The target is a thioesterase from unclassified Bacteroidota, possibly a single domain of the enzyme.

Target sequence: MNRKITLDLFNHSIPVQIRFNDLDLMGHVNNTEYINYFGVGRLHYFNLVFENIIDWKNYGVVLVNTCVDYIKPIYLNDTITVFSRTSRIGTKSFEMEQGIFNQKNELNSINKSVIVCYDFFKNISIETPQVWKEKLQKFERNSL

Starting minibinder: QLYPPRNRRLLARVRTRSGGWRRTYELFLVRNPAGEERHLLTIDAFHPARNRHELDQFPATAENVAEVLRLAAAQ

Predicted structure:
Amino acid sequence: MNRKITLDLFNHSIPVQIRFNDLDLMGHVNNTEYINYFGVGRLHYFNLVFENIIDWKNYGVVLVNTCVDYIKPIYLNDTITVFSRTSRIGTKSFEMEQGIFNQKNELNSINKSVIVCYDFFKNISIETPQVWKEKLQKFERNSL
Amino acid sequence: QLYPPRNRRLLARVRTRSGGWRRTYELFLVRNPAGEERHLLTIDAFHPARNRHELDQFPATAENVAEVLRLAAAQ
């Protein structure tokens, strides 16, 4: 597996709390919890980048695909941070890359996602609004 | 998120194993923001040897619905 995610690619991060109930019987965080950690980071990223410009009642984004690679186990005593960035802007979609890093800056997991811009009333994908593209490009200009 | 878990009603589930992948297909009934009922198909695929998940979700077509229901009835 090729991994191309390094800390210097990211302008966004958020620490995420590990809870006792996240652990499996081996004392490692269950793989399913990584997906939740990435989700917390992704939501925070959207709120930071888009603020109040999205009319969530009518429009938004749909996570249509996500791939998670589990690289290094997370233990209860670890301190983890989720890093998030937009890696590509398409016509009706954008792609995100996320990494979970521990307190030693070791990579625990990689997540790559495809996110589609969506009209909830018509149940169809839409072109990414220009103002959304501008916010993403401005936030990510050193990584795109 | 489109259709958070609390707003989904499970209609069918199918599990398959092929090529090292463990796949779970779930067909849900959901409501869009306009209150209209829609079908959502989710696919959770895990490859133990690669230690990798692939997750897809999308509005199900009539063909998707028919296929998932056929496979579920066969299990």
């Amino acid at each position: 597996m090729n991994r191309k995610i390094t800390l210097d690619l990211f302008n966004h991060s958020i620490p995420v709390q590990i809870r006792f109930n996240d652990l499996d019987l081996m004392g490692h965080v269950n793989n399913t919890e990584y997906i939740n950690y990435f989700g917390v980071g992704r939501l925070h990223y959207f709120n930071l980048v888009f603020e109040n410009i999205i009319d969530w009642k009518n429009y938004g984004v749909v996570l249509v695909n996500t791939c998670v690679d589990y690289i290094k186990p997370i233990y209860l005593n670890d301190t983890i941070t989720v890093f998030s960035r937009t890696s590509r802007i398409g016509t009706k979609s954008f792609e995100m890359e996320q990494g979970i890093f521990n307190q030693k800056n070791e990579l625990n997991s990689i997540n790559k996602s495809v996110i589609v811009c969506y009209d909830f009333f018509k149940n169809i994908s839409i072109e990414t609004p220009q103002v959304w593209k501008e916010k993403l490009q401005k936030f990510e200009r050193n990584s795109l | 998120q489109l259709y958070p878990p609390r707003n989904r009603r499970l209609l069918a589930r199918v599990r398959t194993r092929s090529g090292g992948w463990r796949r779970t297909y779930e067909l849900f009934l959901v409501r869009n923001p306009a209150g209209e009922e829609r079908h959502l198909l989710t696919i959770d695929a895990f490859h133990p040897a690669r230690n990798r998940h692939e997750l897809d979700q999308f509005p199900a077509t009539a063909e998707n619905v028919a296929e998932v229901l056929r496979l579920a009835a066969a299990q």

All structures and binding outcomes here come from computation, and none from measurement.

## Lysine at 52, asparagine at 55

What does R52K+L55N do to the starting design? Both positions lie on the binder's fourth strand, which pairs with a target strand. Arg52 forms a salt bridge with the target's Asp69 and rests against Cys67, while Leu55 packs against the target's Ile35 and Thr66 and shares a backbone hydrogen bond with Thr66.

The pair is predicted to impair binding severely, and no reliable complex emerges. Lysine keeps the charge but lacks arginine's broad hydrogen-bonding tip, and asparagine puts a polar group beside Ile35. Either could be responsible.

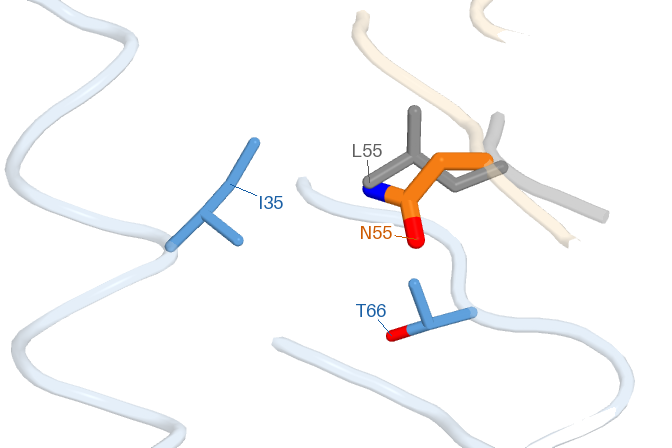
L55N near the target's Ile35 and Thr66, laid onto the earlier design's pose, with the old side chain gray, the new one orange and target residues blue. Dashes in these pictures mark polar contacts in a single prediction; some don't hold up in repeat predictions, and the text doesn't count them.

## Aspartate at 36 and 54

How does the starting design respond to E36D+E54D, which shortens two acidic side chains? Glu36, on the third strand, only grazes the target's Phe121, and Glu54, on the fourth, lies against the target's Cys67.

Computed binding goes down sharply, leaving no dependable placement of the binder. Aspartate generally suits strands less well than glutamate, so two at once may unsettle the sheet, but the modest original contacts do not explain so large a loss.

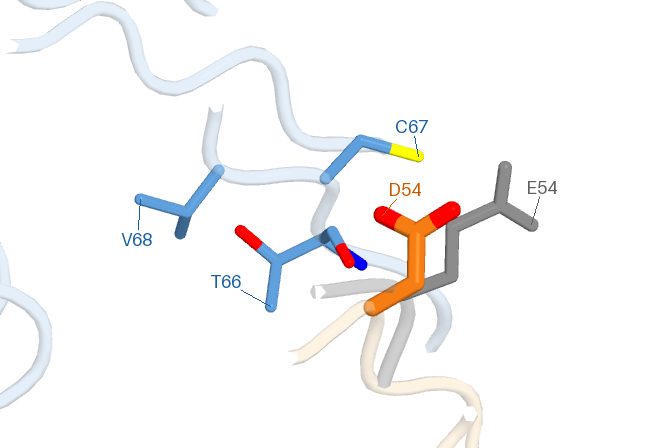
E54D with the target's Thr66, Cys67 and Val68, superimposed on the earlier design's pose.

## Glycine at 52, methionine at 55

Does R52G+L55M suit the paired strand? It replaces the arginine that reaches the target's Asp69 and Cys67, and the leucine that sits on Ile35 and Thr66.

This candidate is a far poorer predicted binder than the starting design and has no trustworthy bound arrangement. Glycine cannot form the salt bridge and makes a strand more flexible, a plausible cause, although methionine's share is unknown.

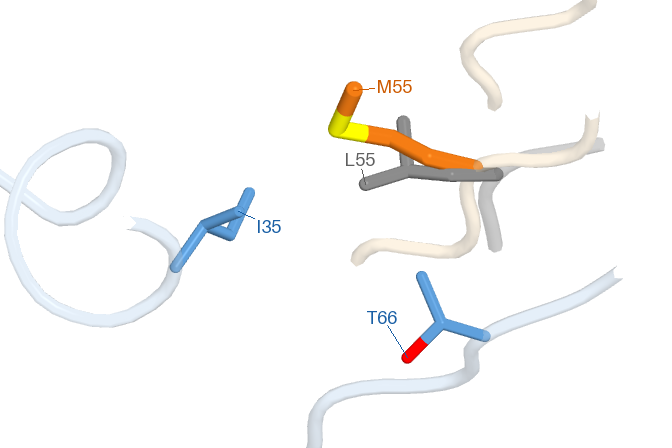
L55M beside the target's Ile35 and Thr66, overlaid on the earlier design's pose.

## Alanine at 53, tyrosine at 55

What happens when H53A+L55Y shrinks one side chain and enlarges another? The binder's His53 packs against and hydrogen-bonds to the target's Tyr70, and its backbone pairs with Val68. Leu55, on the same face of the strand, touches the target's Ile35 and Thr66.

The modelled interaction gets much weaker, with no convincing complex. Alanine may leave Tyr70 uncovered, tyrosine may crowd Ile35, or both. The starting design remains the current lead.

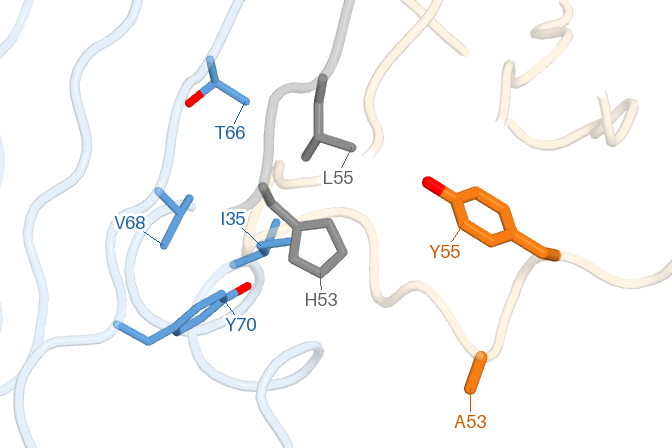
H53A+L55Y with the target's Ile35, Thr66, Val68 and Tyr70, laid onto the earlier design's pose.

## Tryptophan at 56

What comes of placing a large ring on the fourth strand with D56W? The original Asp56 hydrogen-bonds to the target's Asn65.

The mutation is predicted to improve binding, and this candidate becomes the current lead. Trp56 packs against Asn65, and the binder's Leu55 gains a backbone hydrogen bond to that same residue. The benefit may come from the added surface, from losing a negative charge, or from replacing a poor strand former.

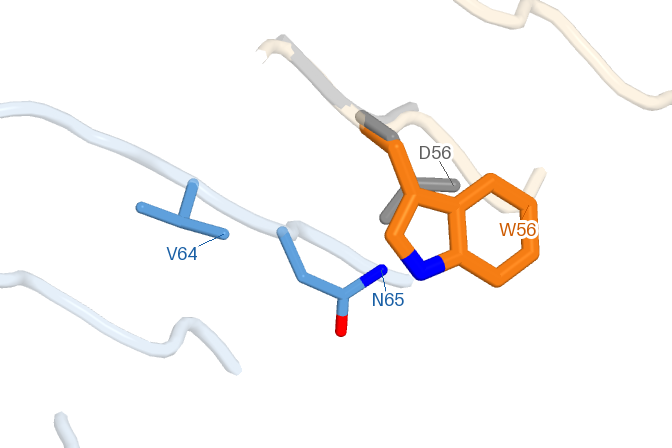
D56W next to the target's Val64 and Asn65.

## Serine at 32, asparagine at 56

How does N32S+W56N compare with the current lead? Asn32, on the second strand, just brushes the target's Phe120 in that design, and Trp56 covers the target's Asn65.

Computed binding stays about level, so the lead is kept. Ser32 is equally peripheral, and Asn56 both touches and hydrogen-bonds to Asn65, while the extra backbone bond from Leu55 disappears. Since a small neutral amide serves here, the earlier gain may owe more to removing aspartate than to adding a ring.

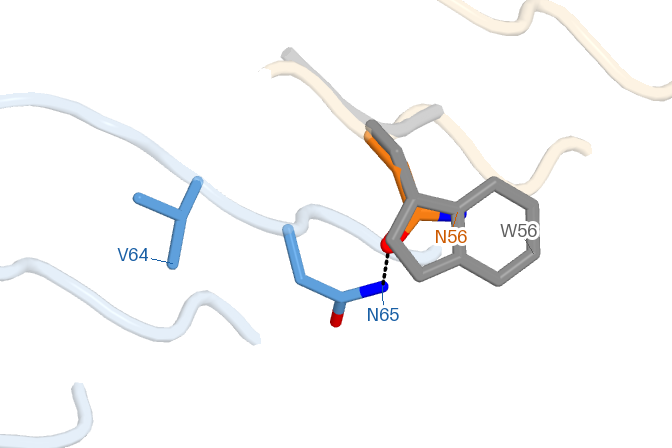
W56N with the target's Val64 and Asn65.

## Proline at 55

What is the effect of L55P alone? In the current lead, Leu55 packs on the target's Ile35 and Thr66, and its backbone hydrogen-bonds to Asn65 and Thr66.

Computed binding goes down steeply, and the binder finds no credible position. Proline has no backbone amide hydrogen to donate and distorts strands, so it probably breaks the pairing with the target.

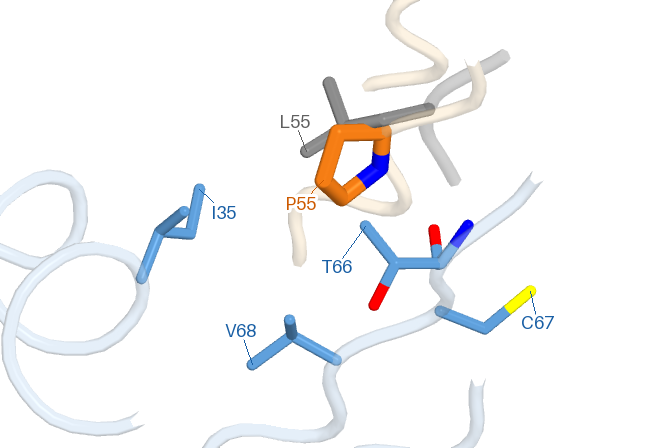
L55P among the target's Ile35, Thr66, Cys67 and Val68, superimposed on the earlier design's pose.

## Alanine at 33, tyrosine at 57

Does P33A+Q57Y alter the fit? The binder's loop residue Pro33 skims the target's Lys57. On the fourth strand, the binder's Gln57 touches the target's Leu63, hydrogen-bonds to its backbone and pairs with the backbone of Val64.

The candidate is about as good a predicted binder as the current lead, which stays. Ala33 now contacts the target's Phe121, and Tyr57 packs on Leu63 and Val64, keeping the backbone pairing but losing the bond to Leu63. The new packing may simply offset that loss.

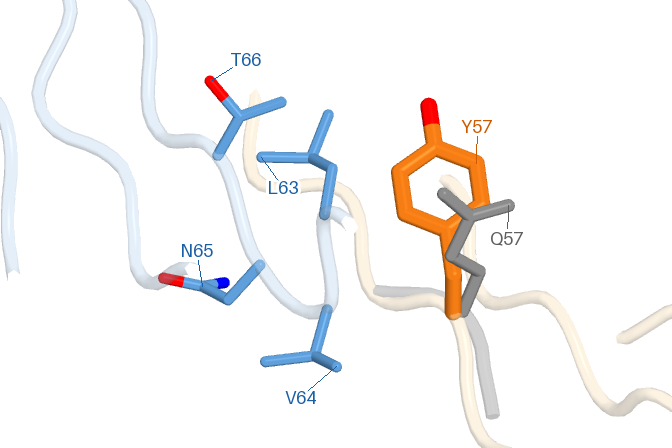
Q57Y alongside the target's Leu63, Val64, Asn65 and Thr66.

## Phenylalanine at 53

What follows when H53F swaps a polar ring for a nonpolar one? His53 lies against the target's Tyr70, hydrogen-bonds to it and pairs with the backbone of Val68.

The modelled interaction is essentially unchanged, and the mutation is not carried forward. Phe53 keeps the backbone pairing and packs on the target's Ile35, Val68 and Tyr70. Nearby, the binder's Leu55 loses touch with Ile35, and Arg52 picks up Cys67. Wider hydrophobic contact apparently makes up for the missing hydrogen bond.

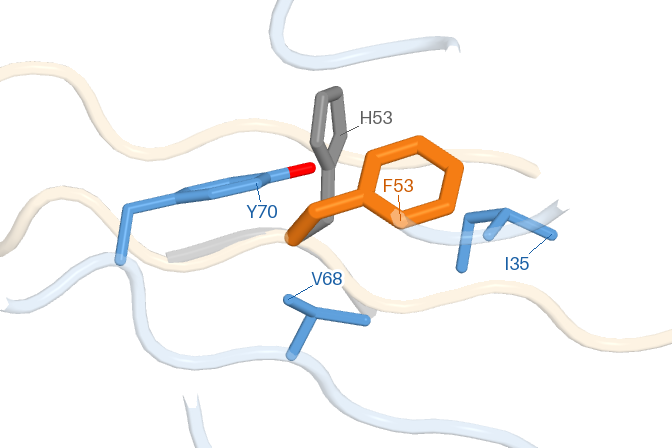
H53F with the target's Ile35, Val68 and Tyr70.

## Asparagine at 33, alanine at 55

How does the current lead take P33N+L55A? Pro33 hardly reaches the target's Lys57, whereas Leu55 contacts the target's Ile35 and Thr66 and makes backbone bonds to Asn65 and Thr66.

The pair is predicted to leave binding much as it is, and the lead stands. Asn33 only grazes Lys57 and Phe120. Ala55 gives up the packing but retains both backbone bonds, and the binder's His53 loses its hydrogen bond to Tyr70. This suggests that the backbone at 55 matters more than leucine's bulk.

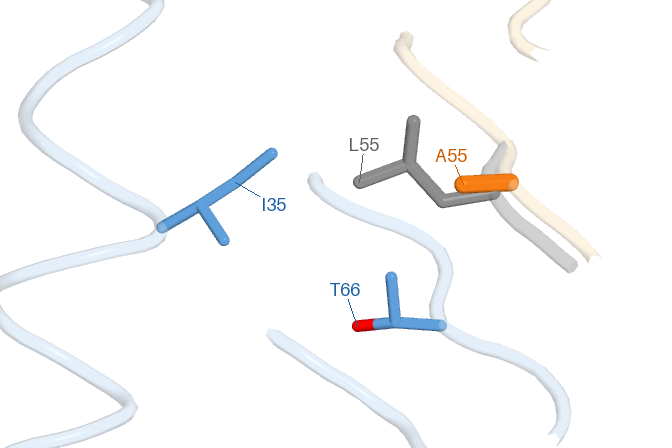
L55A near the target's Ile35 and Thr66.

## Valine at 52

What does R52V, which introduces a strand-friendly but uncharged residue, do on its own? Arg52 rests against the target's Asp69 and forms a salt bridge with it.

It gives a poorer predicted binder than the current lead and is dropped. Val52 still touches Asp69, and the binder's Glu54 gains a hydrogen bond to the target's Asn65, but the salt bridge is gone. That charge pair is the likeliest missing ingredient.

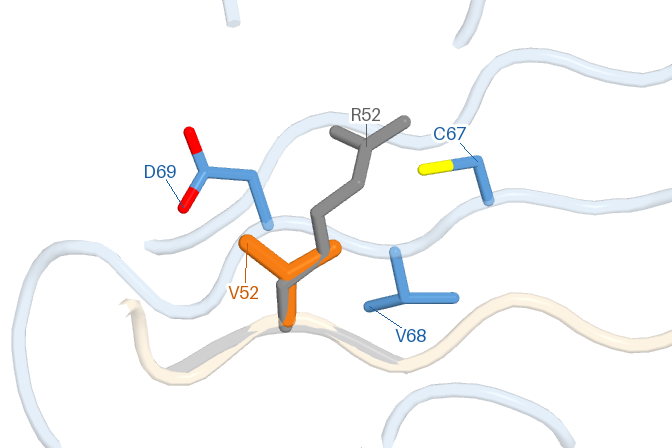
R52V beside the target's Cys67, Val68 and Asp69.

## Arginine at 57

Does the positive charge of Q57R matter? The binder's Gln57 packs on the target's Leu63, hydrogen-bonds to its backbone and pairs with Val64.

Computed binding holds roughly steady, so the current lead is unchanged. Arg57 keeps only the backbone pairing with Val64. Glutamine, tyrosine and arginine all share that bond, which suggests the side chain here contributes little.

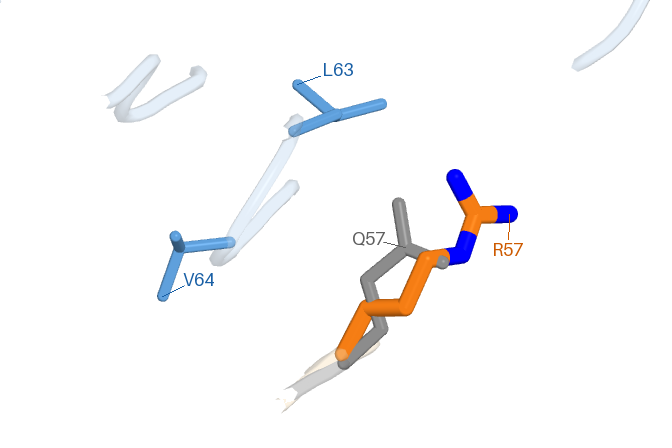
Q57R with the target's Leu63 and Val64.

## Isoleucine at 38, aspartate at 54

What results from R38I+E54D? Arg38, on the third strand, makes glancing contact with the target's Phe120, Phe121 and Asn123, and Glu54 lies against the target's Cys67.

The modelled interaction gets stronger, and both mutations enter the current lead alongside D56W. Ile38 only brushes Asn123, while Asp54 hydrogen-bonds to the target's Asn65. The binder's Arg52 also gains contact with Cys67, and Trp56 with Val64. The paired strand may be better seated, though neither mutation can be credited alone. E54D was part of a large predicted loss with E36D in the starting design, so its context evidently matters.

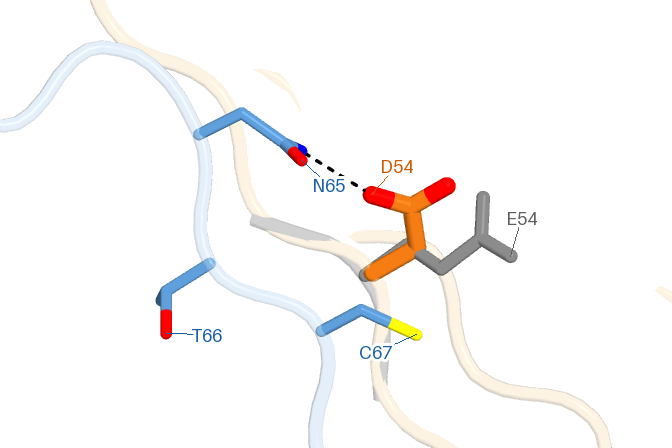
E54D next to the target's Asn65, Thr66 and Cys67.

## Proline at 52

How does R52P affect the current lead? Arg52 packs on the target's Cys67 and Asp69 and pairs its charge with Asp69.

It is predicted to impair binding drastically, with no reliable complex, and is discarded. Proline removes the salt bridge, as valine does, but probably also deforms the strand between the binder's Asn51 and His53, which pair with the target's Tyr70 and Val68. That would account for the larger loss.

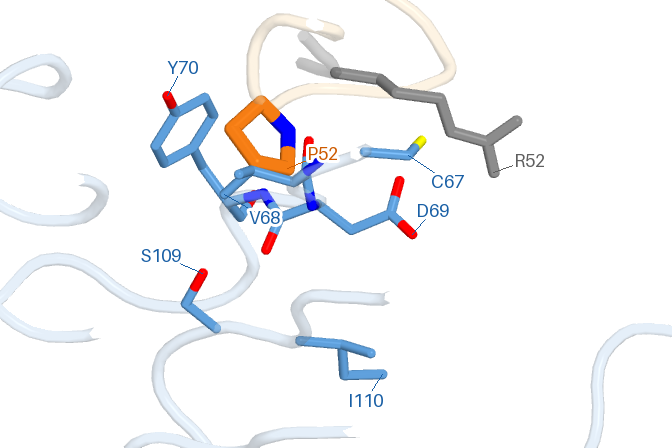
R52P with the target's Cys67, Val68, Asp69, Tyr70, Ser109 and Ile110, overlaid on the earlier design's pose.

## Threonine at 38

What changes when I38T makes this third-strand residue smaller and more polar? Ile38 scarcely touches the target's Asn123.

Computed binding barely moves, and the current lead keeps isoleucine. Thr38 has the same faint contact, so isoleucine's hydrophobic surface seems unimportant at this edge of the interface.

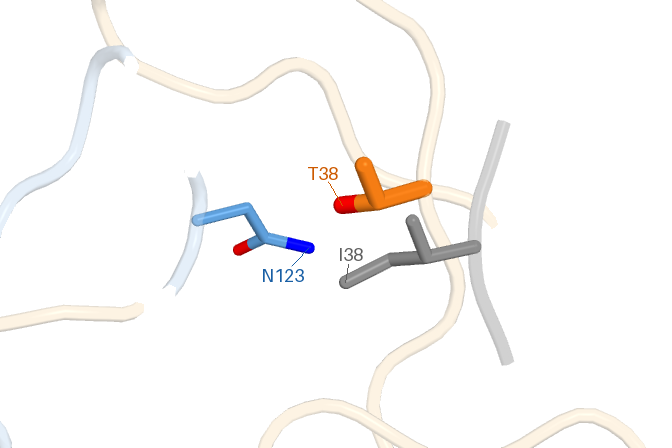
I38T near the target's Asn123.

## Tryptophan at 46, isoleucine at 55

How does F46W+L55I fare? The binder's Phe46, on the third strand, lightly touches the target's Asn31 and Tyr70. Leu55 now packs only on the target's Thr66, with backbone bonds to Asn65 and Thr66.

The modelled interaction is neither stronger nor weaker to any clear degree, so the current lead stays. Trp46 packs on Tyr70, and Ile55 reproduces leucine's contacts. The larger ring appears to add little, although opposing effects cannot be excluded.

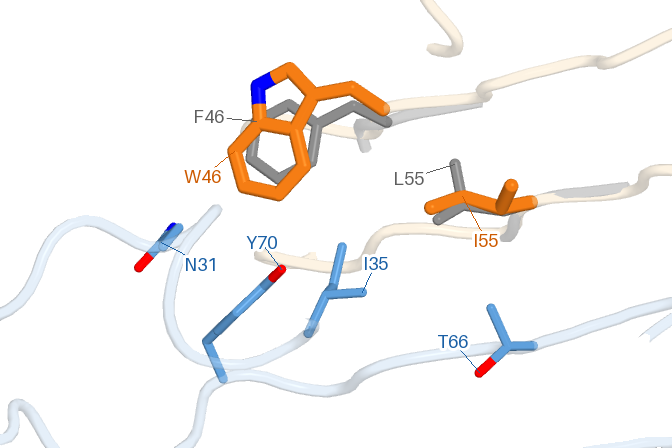
F46W+L55I with the target's Asn31, Ile35, Thr66 and Tyr70.

## Arginine at 36, isoleucine at 55

What does E36R+L55I, a charge reversal paired with a change in branching, bring? Glu36 has no steady contact with the target in the current lead, while Leu55 rests on the target's Thr66 and makes backbone bonds to Asn65 and Thr66.

Computed binding goes up, and both mutations are kept. Arg36 hydrogen-bonds to the backbone of the target's Phe121 and Lys122, and Ile55 preserves leucine's contacts. The binder's Asn32 and Ala34 now pack on Phe120, and its Phe46 on Tyr70. Arginine anchoring this target loop is the likelier cause, since L55I brought no gain with F46W, but E36R is not tested alone.

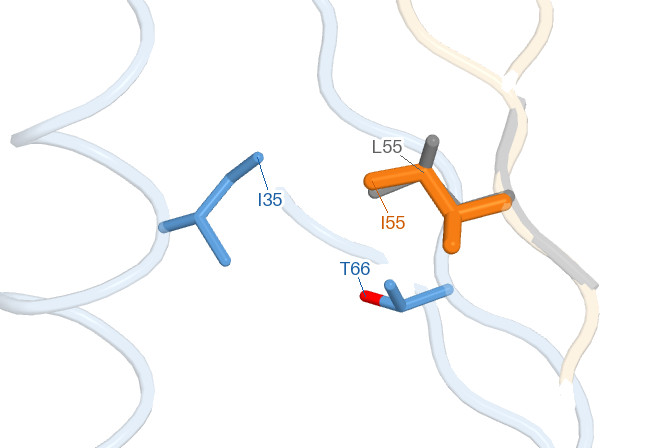
L55I beside the target's Ile35 and Thr66.

## The resulting design

The best design overall carries E36R+R38I+E54D+L55I+D56W. It is a far better predicted binder than the starting design, and its interface is modelled with confidence.

Final sequence: QLYPPRNRRLLARVRTRSGGWRRTYELFLVRNPAGREIHLLTIDAFHPARNRHDIWQFPATAENVAEVLRLAAAQ

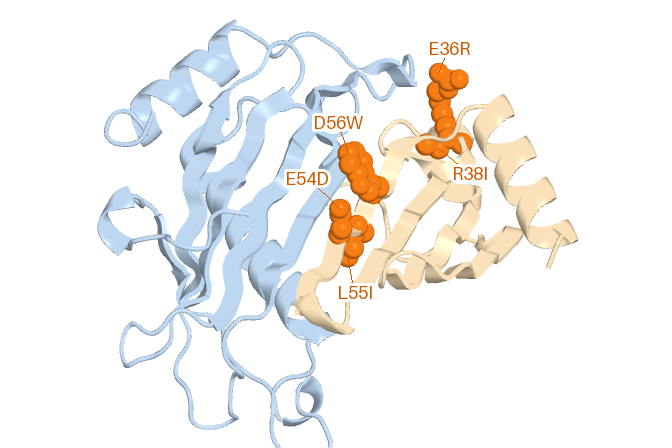
The whole final complex, with the target pale blue, the binder pale orange and side chains that differ from the start as orange spheres.

What does this target want from a binder? Above all, the predictions favor an unbroken strand whose residues 51, 53, 55 and 57 pair through their backbones with the target's Tyr70, Val68, Thr66 and Val64. Along it, they favor arginine at 52 facing the target's Asp69, and a ring at 53, histidine or phenylalanine, against Tyr70. Position 55 accepts leucine, isoleucine or alanine. Near the target's Asn65, they favor an uncharged residue at 56, tryptophan or asparagine, and accommodate a hydrogen-bonding aspartate at 54. Positions 33, 38 and 57 tolerate varied side chains.

A second contact area lies on the target's loop from Phe120 to Lys122, where binder residues 32 to 34 cover the phenylalanines and the favored design reaches the backbone with Arg36.

The predictions argue against proline at 52 or 55 and against giving up the salt bridge to Asp69. Lysine or glycine at 52, alanine at 53, aspartate at 36, and asparagine, methionine or tyrosine at 55 also call for caution, though each appears only in a pair of mutations, so its individual cost is unknown.